Student: The target is a phage-related protein from the Pseudomonas syringae group: MSPYKISGTTVVSFSGGRTSAYMLRQVLDANDDLDDLIVTFANTGKEHPATLDFVNECARRWQVLIVWLEYRDDDLGFAIVTYETASRDGEPFEALIRKRSYLPNTVTVLHH

The starting antibody Fv is: VH: QVQLQQSGADLVRPGASVKLSCTASGFPKKRFNLHWVKQRPEQGLEWIGRIDIGDGETKYAPKFQDKATLTADTSSNTAYLQLSSLTSEDTAVYYCGRGILDASWGQGTTLTVSS VL: DIVMTQSQKLMSTSVGDRVSITCKASQILPPLYAWYQQKPGQSPKPLIYLAIYRHTGVPDRFTGSGSGTDFTLTINNVQSDDLADYFCLQQKQTPWTFGAGTKLELK

How does it sit?

Tutor: All structures and outcomes here are model predictions, not measurements. Numbering runs sequentially along each chain, with HC for heavy and LC for light. HC CDR-H1 and CDR-H3 meet an acidic target loop containing D32, D33, D35 and D36. LC CDR-L1 and CDR-L2 cover the target's hydrophobic I38, L65, L69 and I80. This design is our first template.

Student: What does HC F27L+L101F do?

Tutor: It is predicted to impair binding. HC F27 grazes target D33, while L101 rests against target D35 and hydrogen-bonds to it through its backbone. The candidate has no reliable placement, so neither swap can be singled out.

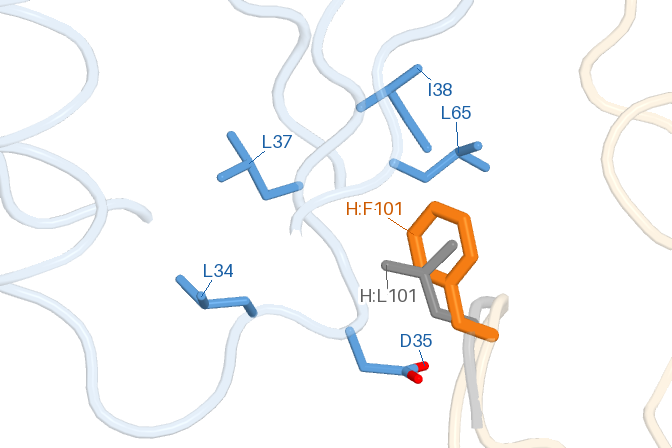
HC L101F near target D35, L37 and I38, with the old side chain gray, the new one orange and target residues blue. The close-ups each come from a single predicted structure, whose polar contacts are dashed; the text counts only contacts that most of the models share.

Student: And HC I100A?

Tutor: Predicted affinity decreases sharply. This CDR-H3 isoleucine lies against target I38, and its backbone bonds to target D35. With alanine the pose is uncertain. The backbone bond remains chemically possible, so lost hydrophobic bulk is the likelier cause.

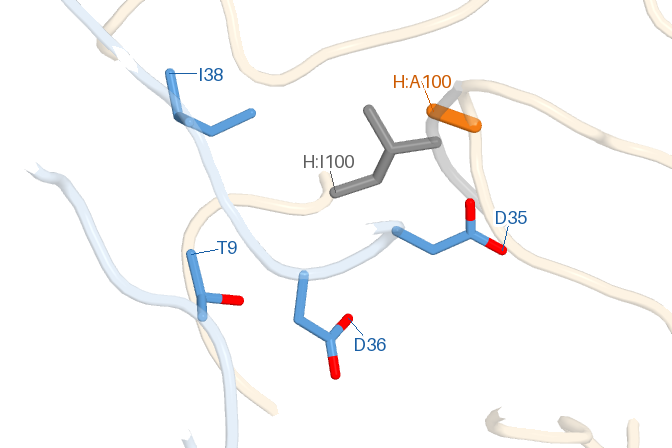
HC I100A with target T9, D35 and I38.

Student: What about LC L50R?

Tutor: It is much less likely to bind, by the model. L50, in CDR-L2, also touches target I38. No dependable pose emerges with arginine, whose charge probably suits that greasy surface poorly.

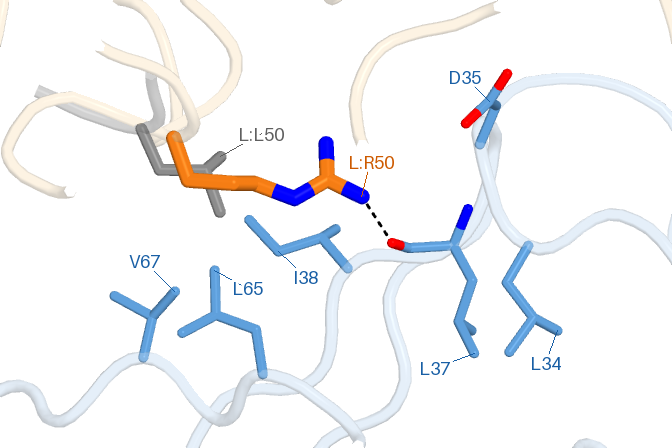
LC L50R with target I38, L65 and V67.

Student: How does HC K29I fare?

Tutor: Predicted affinity falls steeply. The CDR-H1 lysine forms a salt bridge with target D33 and a hydrogen bond to the backbone of target D32. Isoleucine's side chain can make neither, which may be why the complex becomes uncertain.

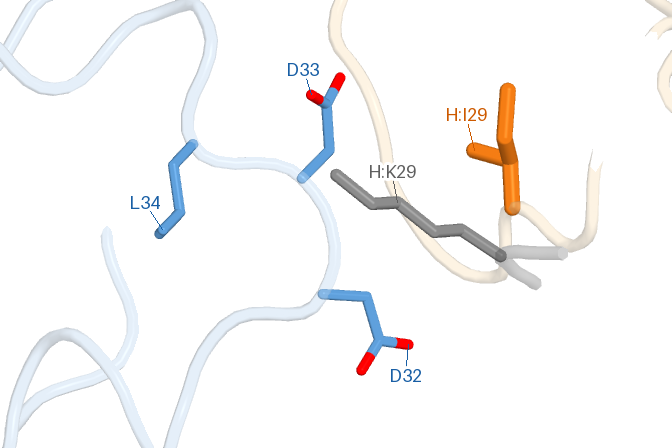
HC K29I beside target D32 and D33.

Student: And HC R31V + LC L50P?

Tutor: The pair is predicted to impair binding greatly, leaving no trustworthy pose. Valine removes a positive charge near target K5, seemingly a relief, but proline replaces the leucine touching target I38 and constrains the backbone. Their effects can't be separated.

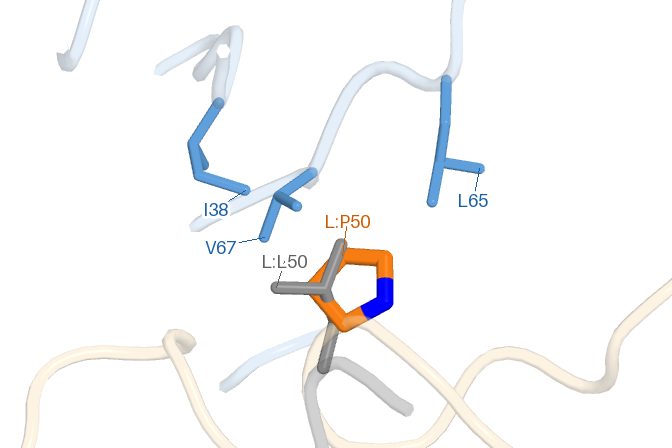
LC L50P with target I38, L65 and V67.

Student: What happens with HC F32K+D102M?

Tutor: By the model, it is far less likely to bind. HC F32 leans on target D33, and D102 bonds through its backbone to target D35. Adding positive charge near aspartates sounds attractive, yet the candidate finds no convincing position.

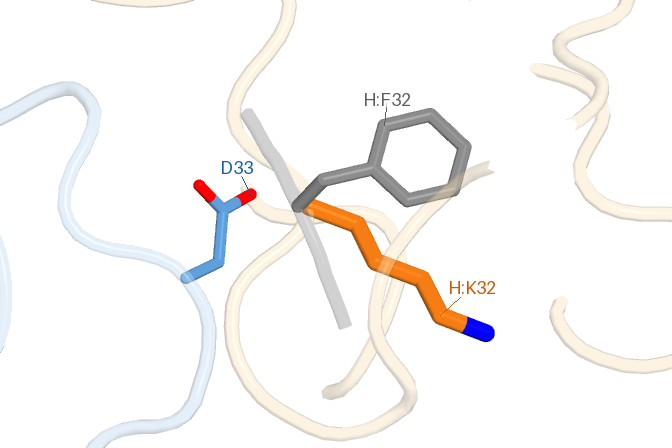
HC F32K beside target D33.

Student: And HC F32L+G99L?

Tutor: Predicted affinity decreases, and the placement is unclear. The ring against target D33 goes, as does the glycine whose backbone bonds to target D35. Leucine might crowd that close approach, but either swap could be responsible.

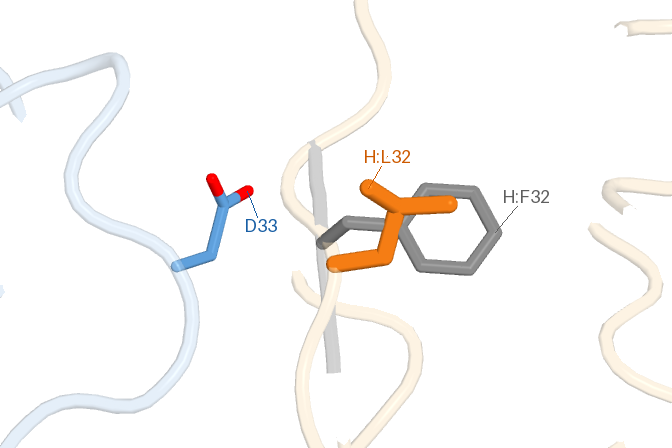
HC F32L beside target D33.

Student: What about HC G99H + LC P31M?

Tutor: This is predicted to impair binding severely. The glycine by target D35 again gains bulk, and CDR-L1 loses a rigid proline resting on target L69 and I80. Without a settled pose, the cause stays open.

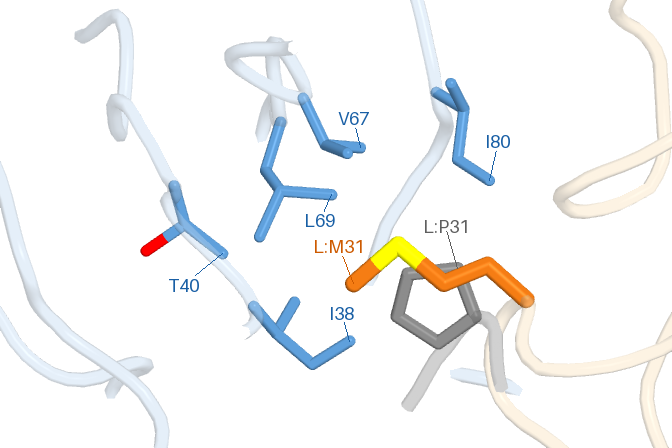
LC P31M with target I38, L69 and I80.

Student: What does HC L101K + LC Y53F do?

Tutor: Predicted affinity increases greatly, and this becomes the template. HC K101 keeps leucine's contacts with target D35, touches I38, and hydrogen-bonds to the backbone of target L34 and L37. LC F53 meets target L65 as tyrosine does. LC Q91 gains a backbone bond to target T9, while HC G99 loses its bond to D35. Lysine's amine, well suited to backbone carbonyls, plausibly explains the gain, though the swaps come together.

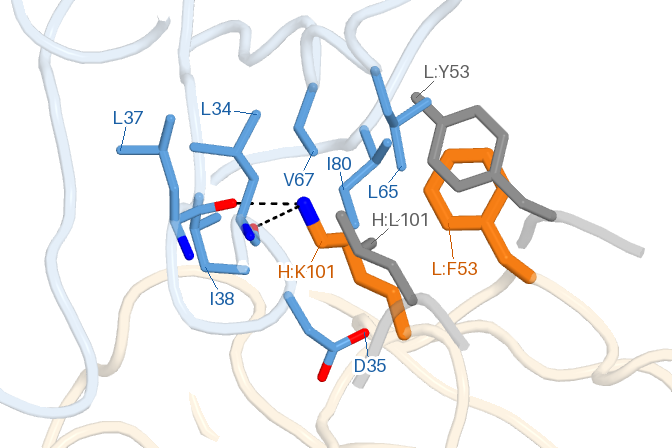
HC L101K and LC Y53F with target L34, D35, L37, I38 and L65.

Student: And LC L32F+F53Y?

Tutor: Predicted affinity is essentially unchanged, so the template stays. LC position 32 keeps target I38 and trades T9 for V11, while either ring at 53 reaches target L65. LC Q91 loses its bond, and HC I100 gains contact with I38. Both sites appear to tolerate these similar residues.

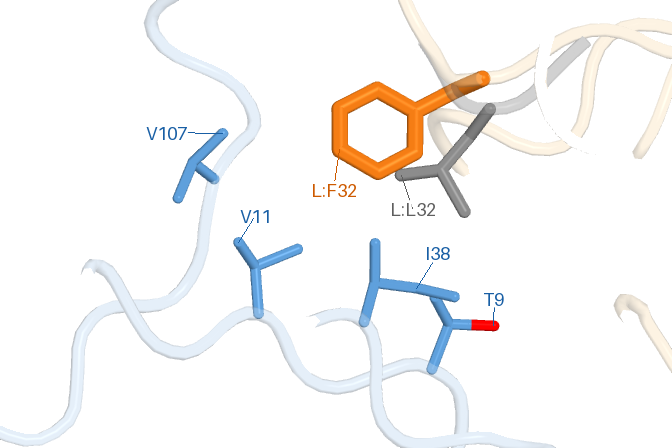
LC L32F with target T9, V11 and I38.

Student: How about HC F32Y+R98E?

Tutor: The model makes it less likely to bind. HC R98 forms a salt bridge with target D33 and touches D35, whereas glutamate makes no lasting contact. HC Y32 only brushes target L34, and HC K29 loses its hold on D32 and D33. Charge repulsion is a reasonable suspect, though not isolated.

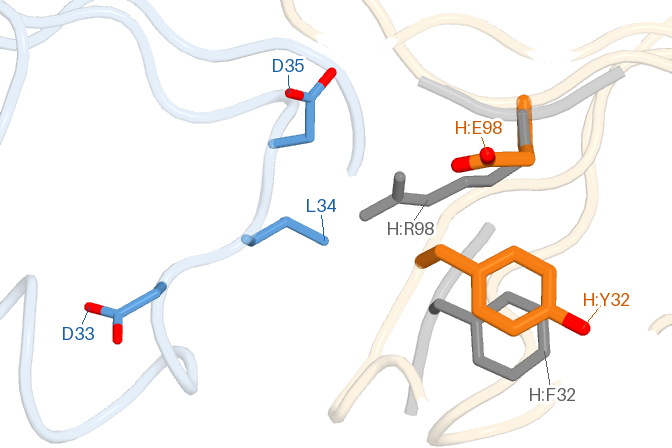
HC F32Y+R98E with target D33, L34 and D35.

Student: And LC F53L?

Tutor: Predicted affinity drops. Leucine touches target I80 instead of L65, and HC E57 loses a hydrogen bond to target S7. An aromatic ring may fit this patch better.

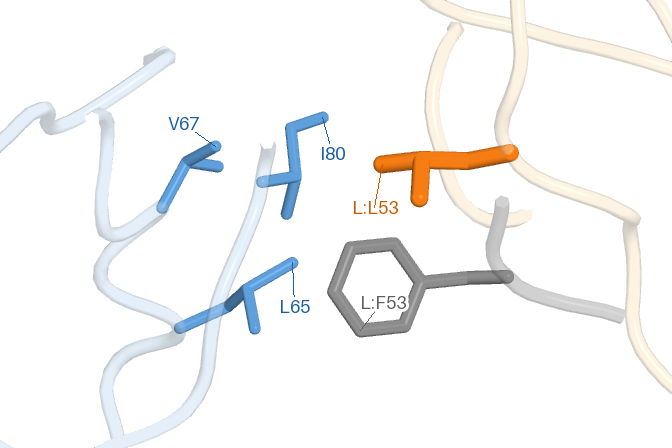
LC F53L with target L65, V67 and I80.

Student: What about LC L32D+F53I?

Tutor: It is far less likely to bind, by the model. Aspartate scarcely reaches target T9 and I38, which leucine covers, and isoleucine loses target L65. HC K101 also leaves I38, and LC P31 leaves I80. Together, the swaps seem to loosen the hydrophobic packing.

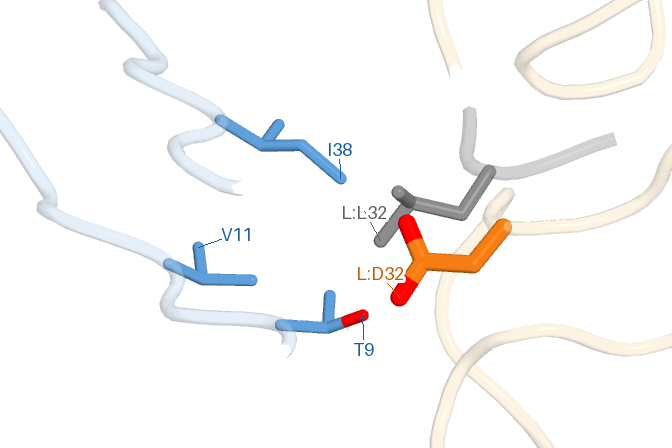
LC L32D with target T9, V11 and I38.

Student: And HC D102S?

Tutor: That swap is predicted to impair binding. The backbone bond to target D35 survives, although HC K101 loses contact with target I38. Aspartate may help shape CDR-H3, but the direct contacts don't explain the result.

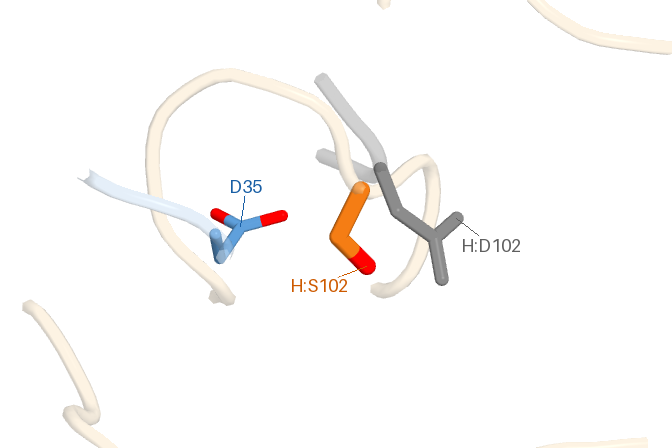
HC D102S beside target D35.

Student: What does LC K92N do?

Tutor: Predicted affinity holds about level, so the swap isn't kept. This CDR-L3 lysine has no stable target contact, and asparagine merely skims target L110. Elsewhere, LC G68 gains a backbone bond to target L76 while LC Q91 loses its bond to T9.

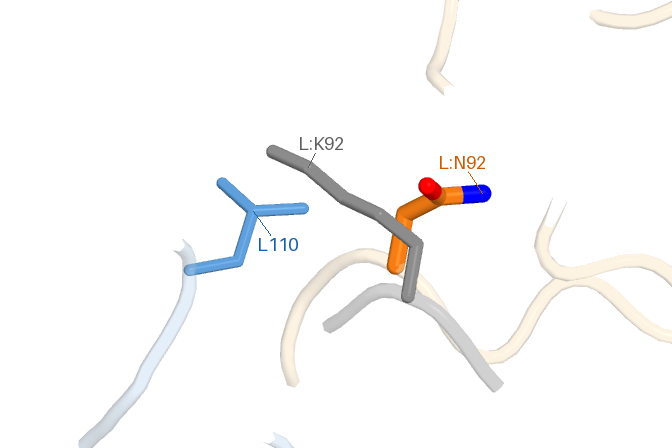
LC K92N near target L110.

Student: And LC P30H?

Tutor: It is predicted to improve binding, and becomes the template. This CDR-L1 proline makes no consistent contact, but histidine hydrogen-bonds to the backbone of target F78 and lies against I80. LC L32 also picks up target V11. A ring with polar nitrogens seems suited to exposed backbone beside a hydrophobic side chain.

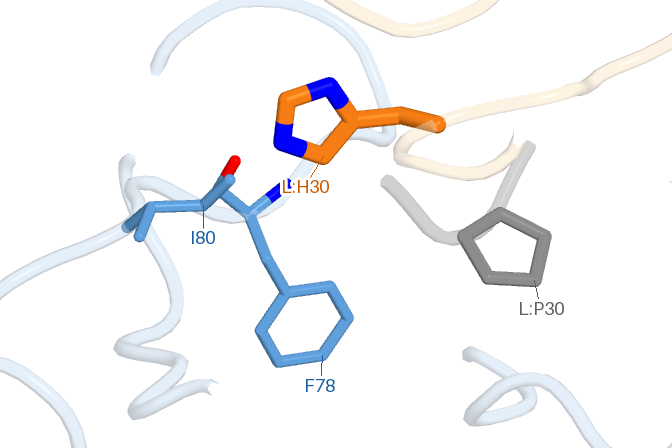
LC P30H with target F78 and I80.

Student: How does LC F53Y+T94Y fare?

Tutor: Predicted affinity barely moves, and the template stands. LC F53 now only grazes target V67 and I80, whereas tyrosine meets L65. LC Y94 reaches target G8, where threonine has no regular contact. Added contact evidently needn't bring a predicted gain.

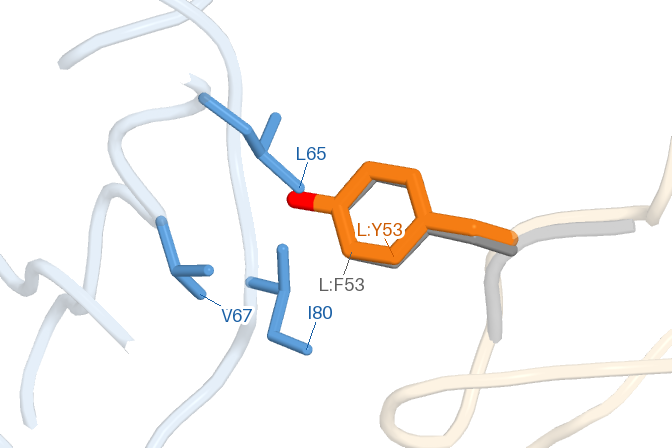
LC F53Y with target L65, V67 and I80.

Student: Which design is best overall?

Tutor: The one carrying HC L101K + LC Y53F + LC P30H. The model finds it much more likely to bind than the start, with moderate confidence in its interface: VH: QVQLQQSGADLVRPGASVKLSCTASGFPKKRFNLHWVKQRPEQGLEWIGRIDIGDGETKYAPKFQDKATLTADTSSNTAYLQLSSLTSEDTAVYYCGRGIKDASWGQGTTLTVSS VL: DIVMTQSQKLMSTSVGDRVSITCKASQILHPLYAWYQQKPGQSPKPLIYLAIFRHTGVPDRFTGSGSGTDFTLTINNVQSDDLADYFCLQQKQTPWTFGAGTKLELK

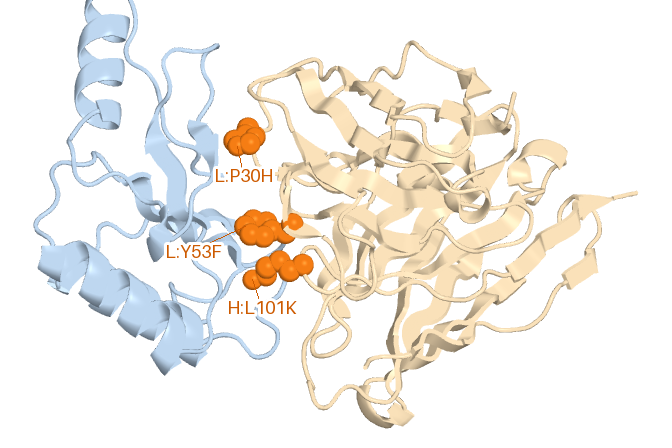
The whole final complex, with the target pale blue, the binder pale orange and side chains differing from the start as orange spheres.

Student: What does this target want from a binder?

Tutor: At its acidic loop, the predictions favor positive, hydrogen-bonding side chains: HC K29 by target D32 and D33, HC R98 by D33, and HC K101 by the backbone of L34 and L37. CDR-H3 backbone bonds hold target D35, and aspartate is preferred to serine at HC 102.

Around target T9, V11 and I38, they favor hydrophobic bulk at HC 100, LC 32 and LC 50. LC 53 does best with phenylalanine or tyrosine, and LC 30 with histidine against target F78 and I80.

They argue against shrinking HC I100, making HC K29 hydrophobic, or putting arginine at LC 50. Acidic residues at HC 98 or LC 32 also look unfavorable, though that evidence comes only from paired swaps.